Substitutions in a minibinder against acyl-CoA thioesterase

The target was acyl-CoA thioesterase from Actinomycetes.

Target sequence: MAFEAQIPMRWGDMDTYGHINNAVFVTYLEQARVAAFASRPTDQTGNRMLSSGIVVVEHTIRYRRQVPFSSTPLRAVLWIGEVKSASYTTHYELWNDSAQPPELAATASTILAPINFETGRPRRLTPEEREYLLSFTAPEGSD

Starting binder sequence: GEFTVRLRLSRNADGRWVLTITVDGRPLSEREDRDPFELQKRMSGSEALLEALENAAAAQAAAN

Modelled complex:
């Protein structure tokens, strides 16, 4: 099941024209991931899985509509698309719920991988990590 | 209109880490760092993307 989060807009996120600065959207993607993966279980060694050595390899953000600043939070819908042996892709929809009807402001994807930066080498995802990630399925009607 | 931004971390032939930012497939910035955590920091914050988008807007205005 896809994850939903309410992401408060901060006054400082606004540009001089009263819209959320497009550059800030990458920080909203991070907030959505932190919220979604807060439920991740402890692995076999007692460590919370997917916590250490997970790096962002790529963000892709498609900006569709500007978002005016509002006290209504931005609604993030997040799911996992692909889980490969040593990477996974998080997908997002960012909705402006202050619009009537609600508007899809942006779509995005983030590729994440467990990479040791000192060696440059990835590790494989464990079966438990894969099972957890695969629990975040696309919203109804998206596949 | 709509547009697409990509921020991509890659490793070049020399083993250094590189952050590339593109808009609609057009490369706008490329930054190497010996410390890959600095590039991760730039991917998580808004500053790198803000600079890239502002530079793209300035280049378009100058071309007109």
């Amino acid at each position: 099941m896809a994850f939903e989060a309410q992401i408060p807009m901060r006054w400082g996120d606004m540009d001089t024209y009263g819209h959320i600065n497009n550059a800030v959207f990458v920080t909203y993607l991070e907030q959505a991931r932190v919220a979604a993966f807060a439920s991740r279980p402890t692995d076999q060694t007692g460590n919370r899985m997917l916590s250490s050595g997970i790096v962002v390899v790529e963000h892709t953000i498609r900006y569709r509509r500007q978002v005016p600043f509002s006290s209504t939070p931005l609604r993030a819908v997040l799911w996992i698309g692909e889980v490969k042996s040593a990477s996974y892709t998080t997908h997002y929809e960012l909705w402006n719920d202050s619009a009537q009807p609600p508007e899809l402001a942006a779509t995005a994807s983030t590729i994440l991988a467990p990479i040791n930066f000192e060696t440059g080498r990835p590790r494989r995802l464990t079966p438990e990590e894969r099972e957890y990630l695969l629990s975040f399925t696309a919203p109804e009607g998206s596949d | 209109g709509e547009f697409t931004v990509r921020l991509r971390l890659s490793r070049n032939a020399d083993g250094r880490w590189v952050l590339t930012i593109t808009v609609d497939g057009r490369p706008l910035s490329e930054r190497e760092d010996r410390d890959p955590f600095e590039l991760q920091k730039r991917m998580s914050g808004s500053e790198a993307l803000l600079e890239a988008l502002e530079n793209a807007a300035a280049a378009q205005a100058a071309a007109n």

All structures were modelled, and every effect on binding is a prediction rather than a measurement.

1. The starting binder, the first reference, received Glu2→Phe + Arg6→Glu + Leu7→Met + Leu50→Trp. Glu2 had formed salt bridges with target Arg62 and Arg64, and Arg6 with Glu58; Leu7 had touched target His59, and Leu50 Ala23. With these substitutions, predicted binding appeared diminished. Met7 reached target Val26, and Trp50 met target Asp13, Asn21 and Val24, but those salt bridges vanished. The extra packing probably could not offset poorer charge matching.

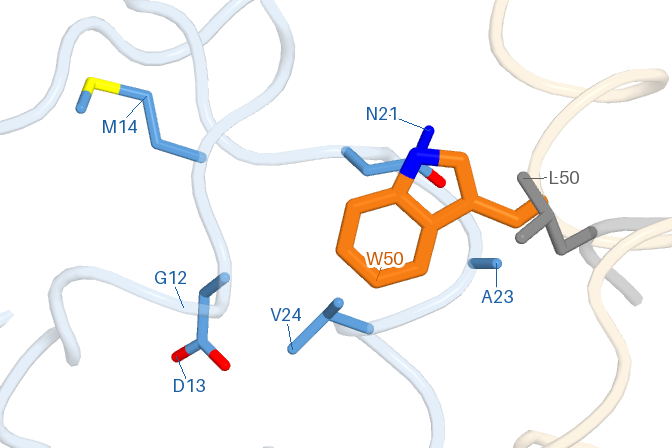
Leu50→Trp beside target Asp13, Asn21, Ala23 and Val24, with the old side chain gray, the new one orange and target residues blue. Only one of the repeated predictions is pictured each time, with dashes for its possible hydrogen bonds; a bond that most other predictions lack is treated as absent in the text.

2. In Arg11→Leu + Trp17→Phe + Phe37→Met + Leu50→Met, the old residues had respectively grazed target Thr119 and Gly120, covered Ile115 and Phe117, touched Phe117, and touched Ala23. The set tended to leave predicted binding alone, and the reference stayed. Met50 kept target Ala23, while the other three made no lasting contact, suggesting that some packing around target Phe117 was dispensable.

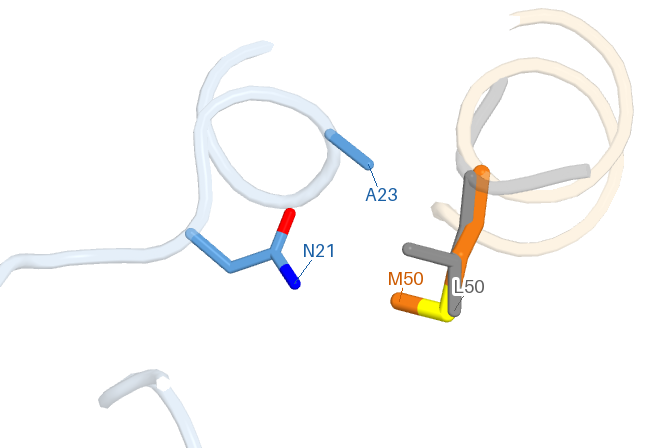
Leu50→Met beside target Asn21 and Ala23.

3. Phe37→Arg replaced a ring in the binder's first helix that had rested against target Phe117. Put simply, the binder was predicted to stick more tightly, and this design became the reference. Arg37 still lay against Phe117, presumably with its charged tip available to water, but the contacts did not explain the gain.

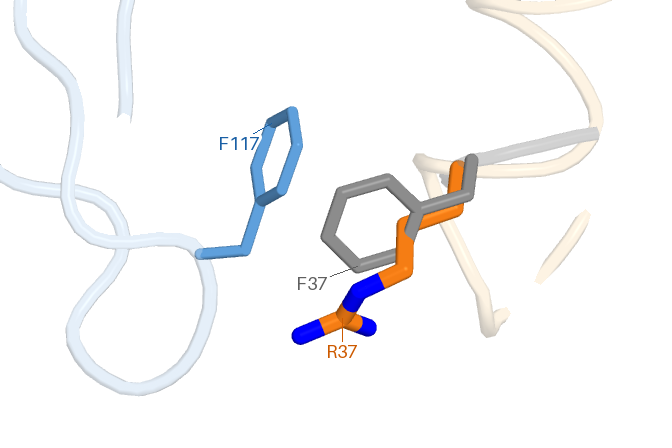
Phe37→Arg beside target Phe117.

4. Arg6→Lys changed a first-strand residue that had packed against target Glu58 and formed a salt bridge with it. The modelled interaction was essentially unaffected, and Arg6 was retained. Lys6 kept the packing and positive charge without the bridge, so that particular ion pair seemed inessential.

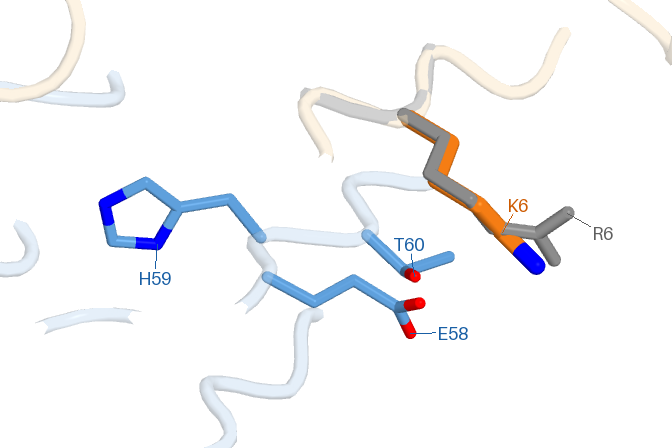
Arg6→Lys beside target Glu58, His59 and Thr60.

5. Next came Thr4→Lys + Arg8→Glu + Gln40→Glu + Leu53→His. Thr4 had skimmed target residues 60–62, Arg8 had paired with target Glu58, and Leu53 had touched target Asn22 and Ala23. Gln40 had hydrogen-bonded to the target's Val56 backbone amid Val55 and Phe117. What the set did to predicted binding was weaken it greatly. The binder shifted, its Phe3 pairing with target Ile61 instead of Tyr63. Glu8 lost contact and Glu40 bonded to target Gly53, so the new acids may have upset the strand alignment.

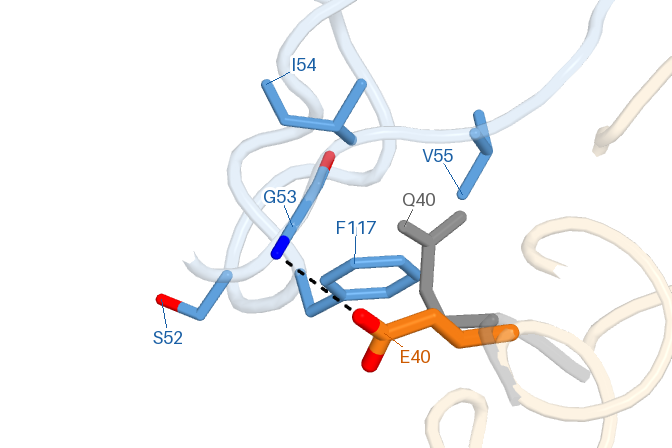
Gln40→Glu near target Gly53, Val55 and Phe117, with the old binder laid onto the new pose.

6. Before Arg6→His + Arg11→Thr + Trp17→Phe + Leu49→Ala, these positions had respectively engaged target Glu58, the Thr119 backbone, Phe117 with Gly120, and Ala23. In the presence of the substitutions, computed binding appeared sharply diminished. His6 moved to target Thr60, Thr11 and Phe17 disengaged, and Ala49 only brushed target Thr27. Since design 2 tolerated changes at 11 and 17, the lost charge at 6 or bulk at 49 seemed likelier causes.

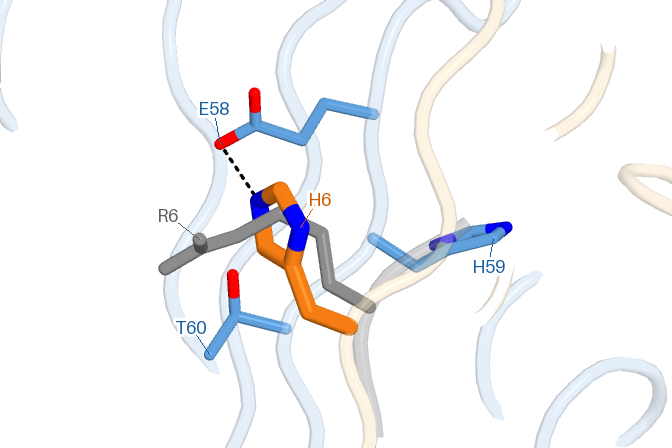
Arg6→His beside target Glu58, His59 and Thr60.

7. Glu2→Asp shortened the binder's loop acid that had bridged target Arg62 and Arg64. It tended to leave predicted binding unchanged and was not kept. Asp2 retained the Arg62 bridge and packing against Arg64, while binder Arg6 gained a hydrogen bond to target Thr60. The shorter acid apparently sufficed.

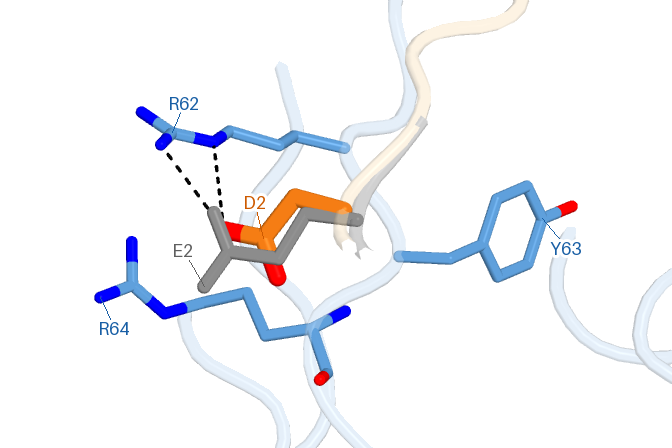
Glu2→Asp beside target Arg62, Tyr63 and Arg64.

8. Gln40→Tyr replaced the first-helix amide nestled against target Val55, Val56 and Phe117. In short, the binder was expected to stick less tightly. Tyr40 kept the hydrogen bond to the Val56 backbone and reached target His59, but left Val55 and Phe117. Binder Met43, Ser46 and Leu50 also lost packing, suggesting that the rigid ring disturbed how the helices sat.

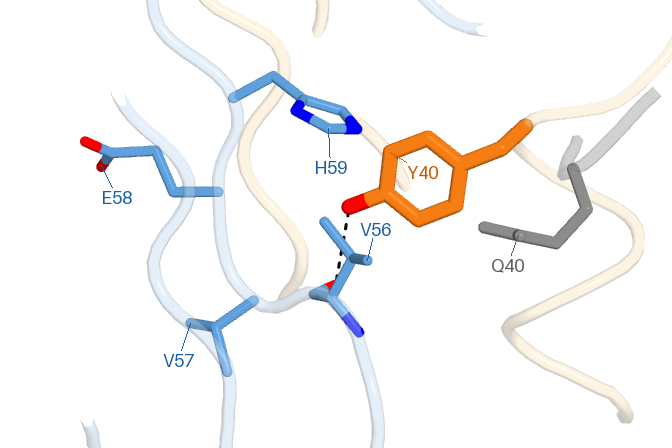
Gln40→Tyr near target Val56 and His59, with the old binder laid onto the new pose.

9. In Val23→Met + Pro36→Ile + Met43→Ile + Ser46→Pro, binder Val23 had lacked a stable partner; the others had respectively touched target Phe117, Val56, and Ala23 with Val24. The predicted interaction suffered badly. The binder moved, Ile43 met target Val26, and binder Trp17, Ile36 and Arg37 no longer packed against Phe117. Losing the rigid Pro36 may have repositioned the first helix, although no design isolated it.

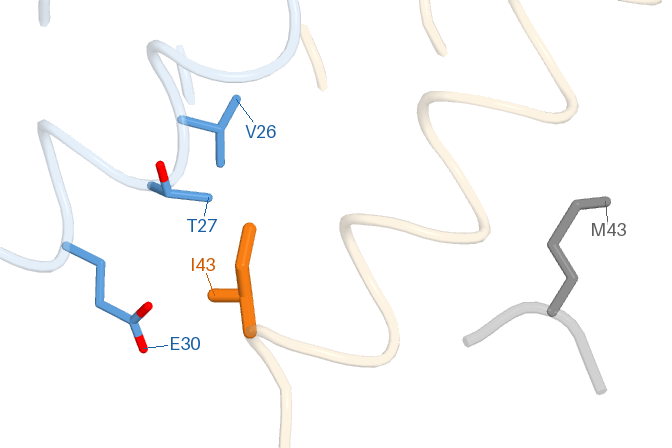
Met43→Ile near target Val26, Thr27 and Glu30, with the old binder laid onto the new pose.

10. Phe3→His + Leu7→Met + Pro36→Glu + Ser46→Asp altered residues that had respectively contacted target Tyr63, His59, Phe117, and Ala23 with Val24. The effect was to weaken modelled binding greatly. His3 and Met7 kept their backbone hydrogen bonds, but His3 no longer packed against Tyr63, and binder Trp17, Glu36 and Arg37 came off Phe117. Polar replacements probably suited these aromatic surfaces poorly.

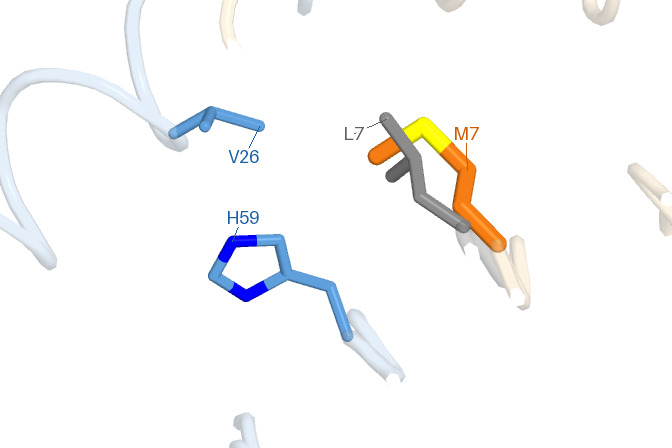
Leu7→Met beside target Val26 and His59.

11. Arg42→Ala + Met43→Ile + Ser44→Asn + Ser46→Pro changed the junction of the binder's helices. Arg42 had made no lasting contact, Met43 had touched target Val56, Ser44 had grazed target Thr27 and Glu30, and Ser46 had met target Ala23 and Val24. With this set, predicted binding appeared enhanced, giving a new reference. Ile43 spanned target Val56 and His59, Pro46 covered Ala23 and Thr27, and Asn44 made only glancing contacts. Better hydrophobic fit was a plausible reason. Ile43 and Pro46 also occurred in design 9, so their value apparently depended on the accompanying substitutions.

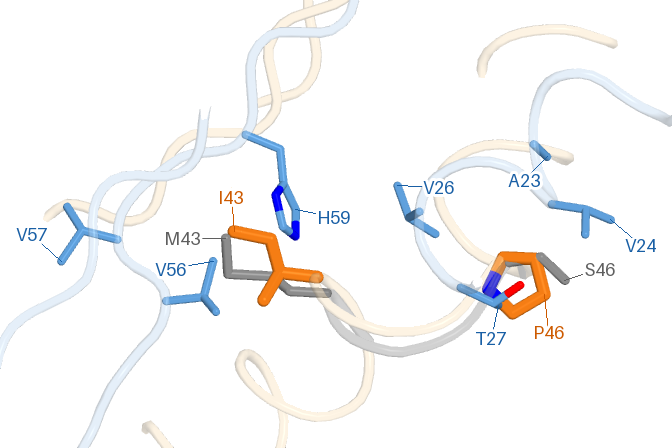
Met43→Ile + Ser46→Pro beside target Ala23, Thr27, Val56 and His59.

12. Before Glu2→Ile + Leu7→Tyr + Arg11→Ala + Leu53→Glu, these positions had respectively bridged target Arg64, paired with His59, brushed Gly120 and touched Ala23. The combination tended to worsen predicted binding severely. Tyr7 kept His59 and added target Val26, but Ile2 could form no salt bridge, and Glu53 sat close to target Asp15. Repulsion between those acids likely contributed.

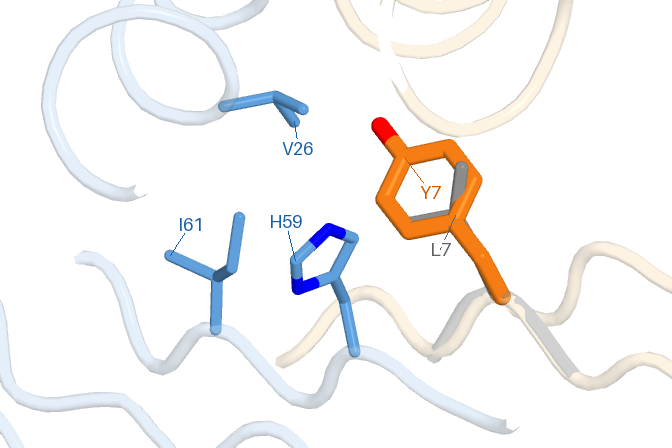
Leu7→Tyr beside target Val26, His59 and Ile61.

13. Glu2→Met + Leu9→Phe + Gln40→Lys + Leu53→Arg replaced the respective partners of target Arg64, Val57, the Val55–Val56–Phe117 patch and Ala23. Put simply, the binder was predicted to stick far less tightly. It settled differently, with Lys40 bridging to target Glu30, Phe9 packing against Val56, and Arg53 scarcely in contact. Lysine may have drawn the first helix away from the site that glutamine had held.

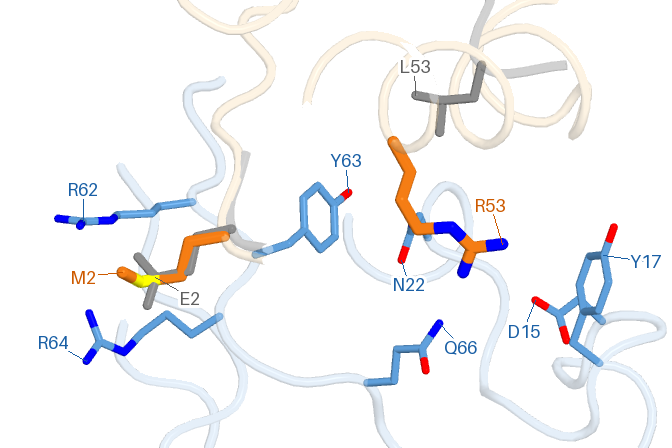
Glu2→Met + Leu53→Arg near target Asp15, Tyr17, Asn22 and Arg64, with the old binder laid onto the new pose.

14. Phe3→His + Val5→Ala + Leu7→Val + Arg8→Glu all lay in the binder's first strand. Phe3 and Val5 had packed against target Tyr63 and Leu7 against His59, while Arg8 had bridged target Glu58. What they did to computed binding was weaken it greatly. Backbone hydrogen bonds survived at 3, 5 and 7, but side-chain packing there disappeared, and Glu8 faced the like charge of Glu58. Strand pairing alone seemed insufficient.

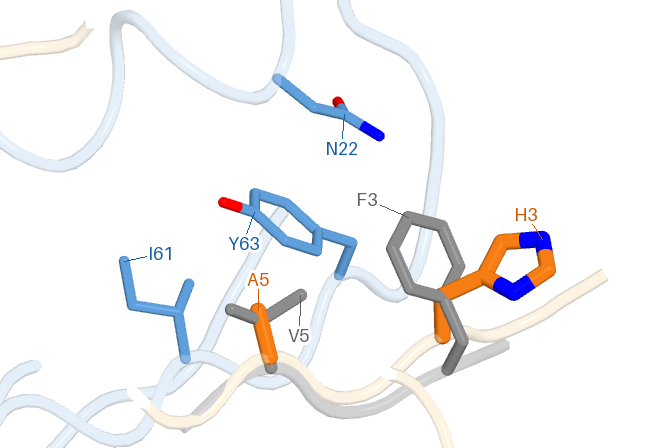
Phe3→His + Val5→Ala beside target Asn22, Ile61 and Tyr63.

15. In Phe3→Trp + Ile43→Ala + Asn44→His + Leu49→Tyr, the old residues had respectively touched target Tyr63, spanned Val56 and His59, skimmed the region around Glu30, and met Ala23. In their new form, predicted binding appeared much diminished. Trp3 added target Asn22, His44 hydrogen-bonded to Glu30, and Tyr49 added Val26 and Ile61, but Ala43 hardly reached the target. Lost packing at 43, or crowding by the larger rings, may have outweighed the additions.

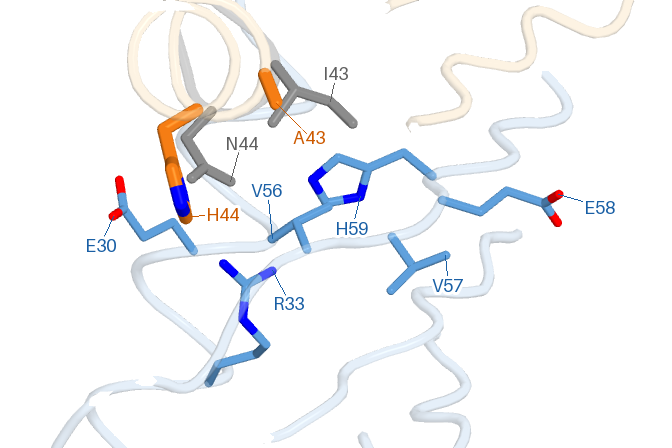
Ile43→Ala + Asn44→His beside target Glu30, Arg33, Val56 and His59.

16. In Gly1→Ser + Leu28→Ile + Arg31→Ile + Leu50→Asn, Gly1 had grazed target Tyr63 and Leu50 had touched target Ala23; the two third-strand residues had no stable target partners. The set tended to improve predicted binding and became the reference. Asn50 kept Ala23 and hydrogen-bonded to target Asn21, while binder Val5 gained packing against target Ile61. The new hydrogen bond plausibly helped, though effects of the other substitutions on the binder's fold could not be excluded.

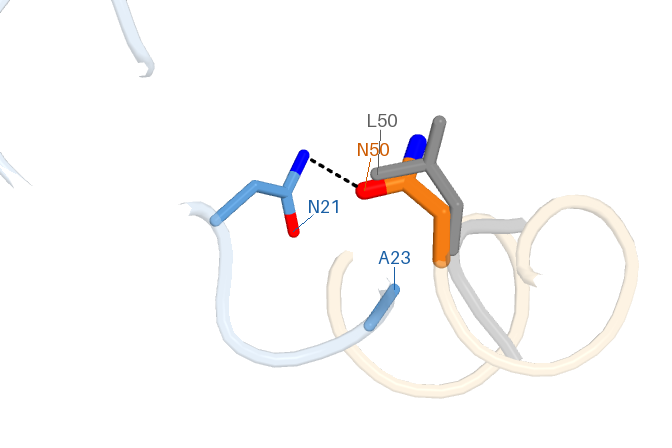
Leu50→Asn beside target Asn21 and Ala23.

Design 16 was the best overall, combining its substitutions with those of designs 3 and 11. It was predicted to bind far better than the start, with a confidently modelled interface in which binder Asn44 also hydrogen-bonded to target Arg33 and His59.

Final binder sequence: SEFTVRLRLSRNADGRWVLTITVDGRPISEIEDRDPRELQKAINGPEALNEALENAAAAQAAAN

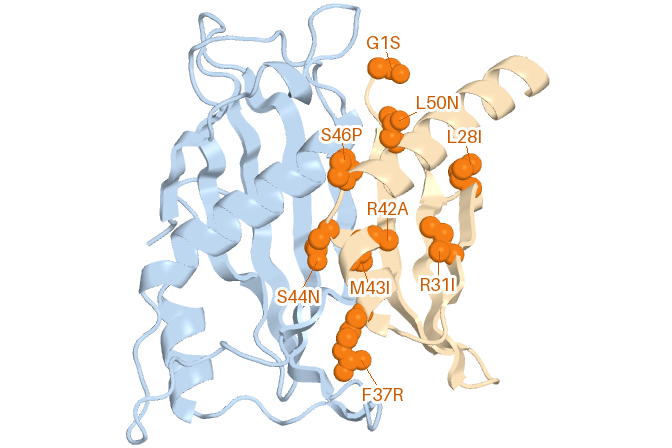
The final complex, with the target pale blue, the binder pale orange and side chains that differ from the start as orange spheres.

The predictions favored a binder strand paired with target Val57, His59, Ile61 and Tyr63 through hydrophobic Leu9, Leu7, Val5 and Phe3. Alongside it, they favored an acid at binder position 2 facing target Arg62 and Arg64, and positive residues at 6 and 8 near target Glu58. In the binder's helices, the preferred arrangement placed Pro36 and Arg37 against target Phe117, Gln40 and Ile43 against Val56, and nonpolar Pro46, Leu49 and Leu53 around Ala23, with Asn44 and Asn50 supplying hydrogen bonds. Designs fared worse with acids at binder positions 8 or 53, replacements of Pro36 or Gln40, or trimmed hydrophobic side chains at 3, 5, 7, 43 or 49, although only Gln40→Tyr among these was tested alone.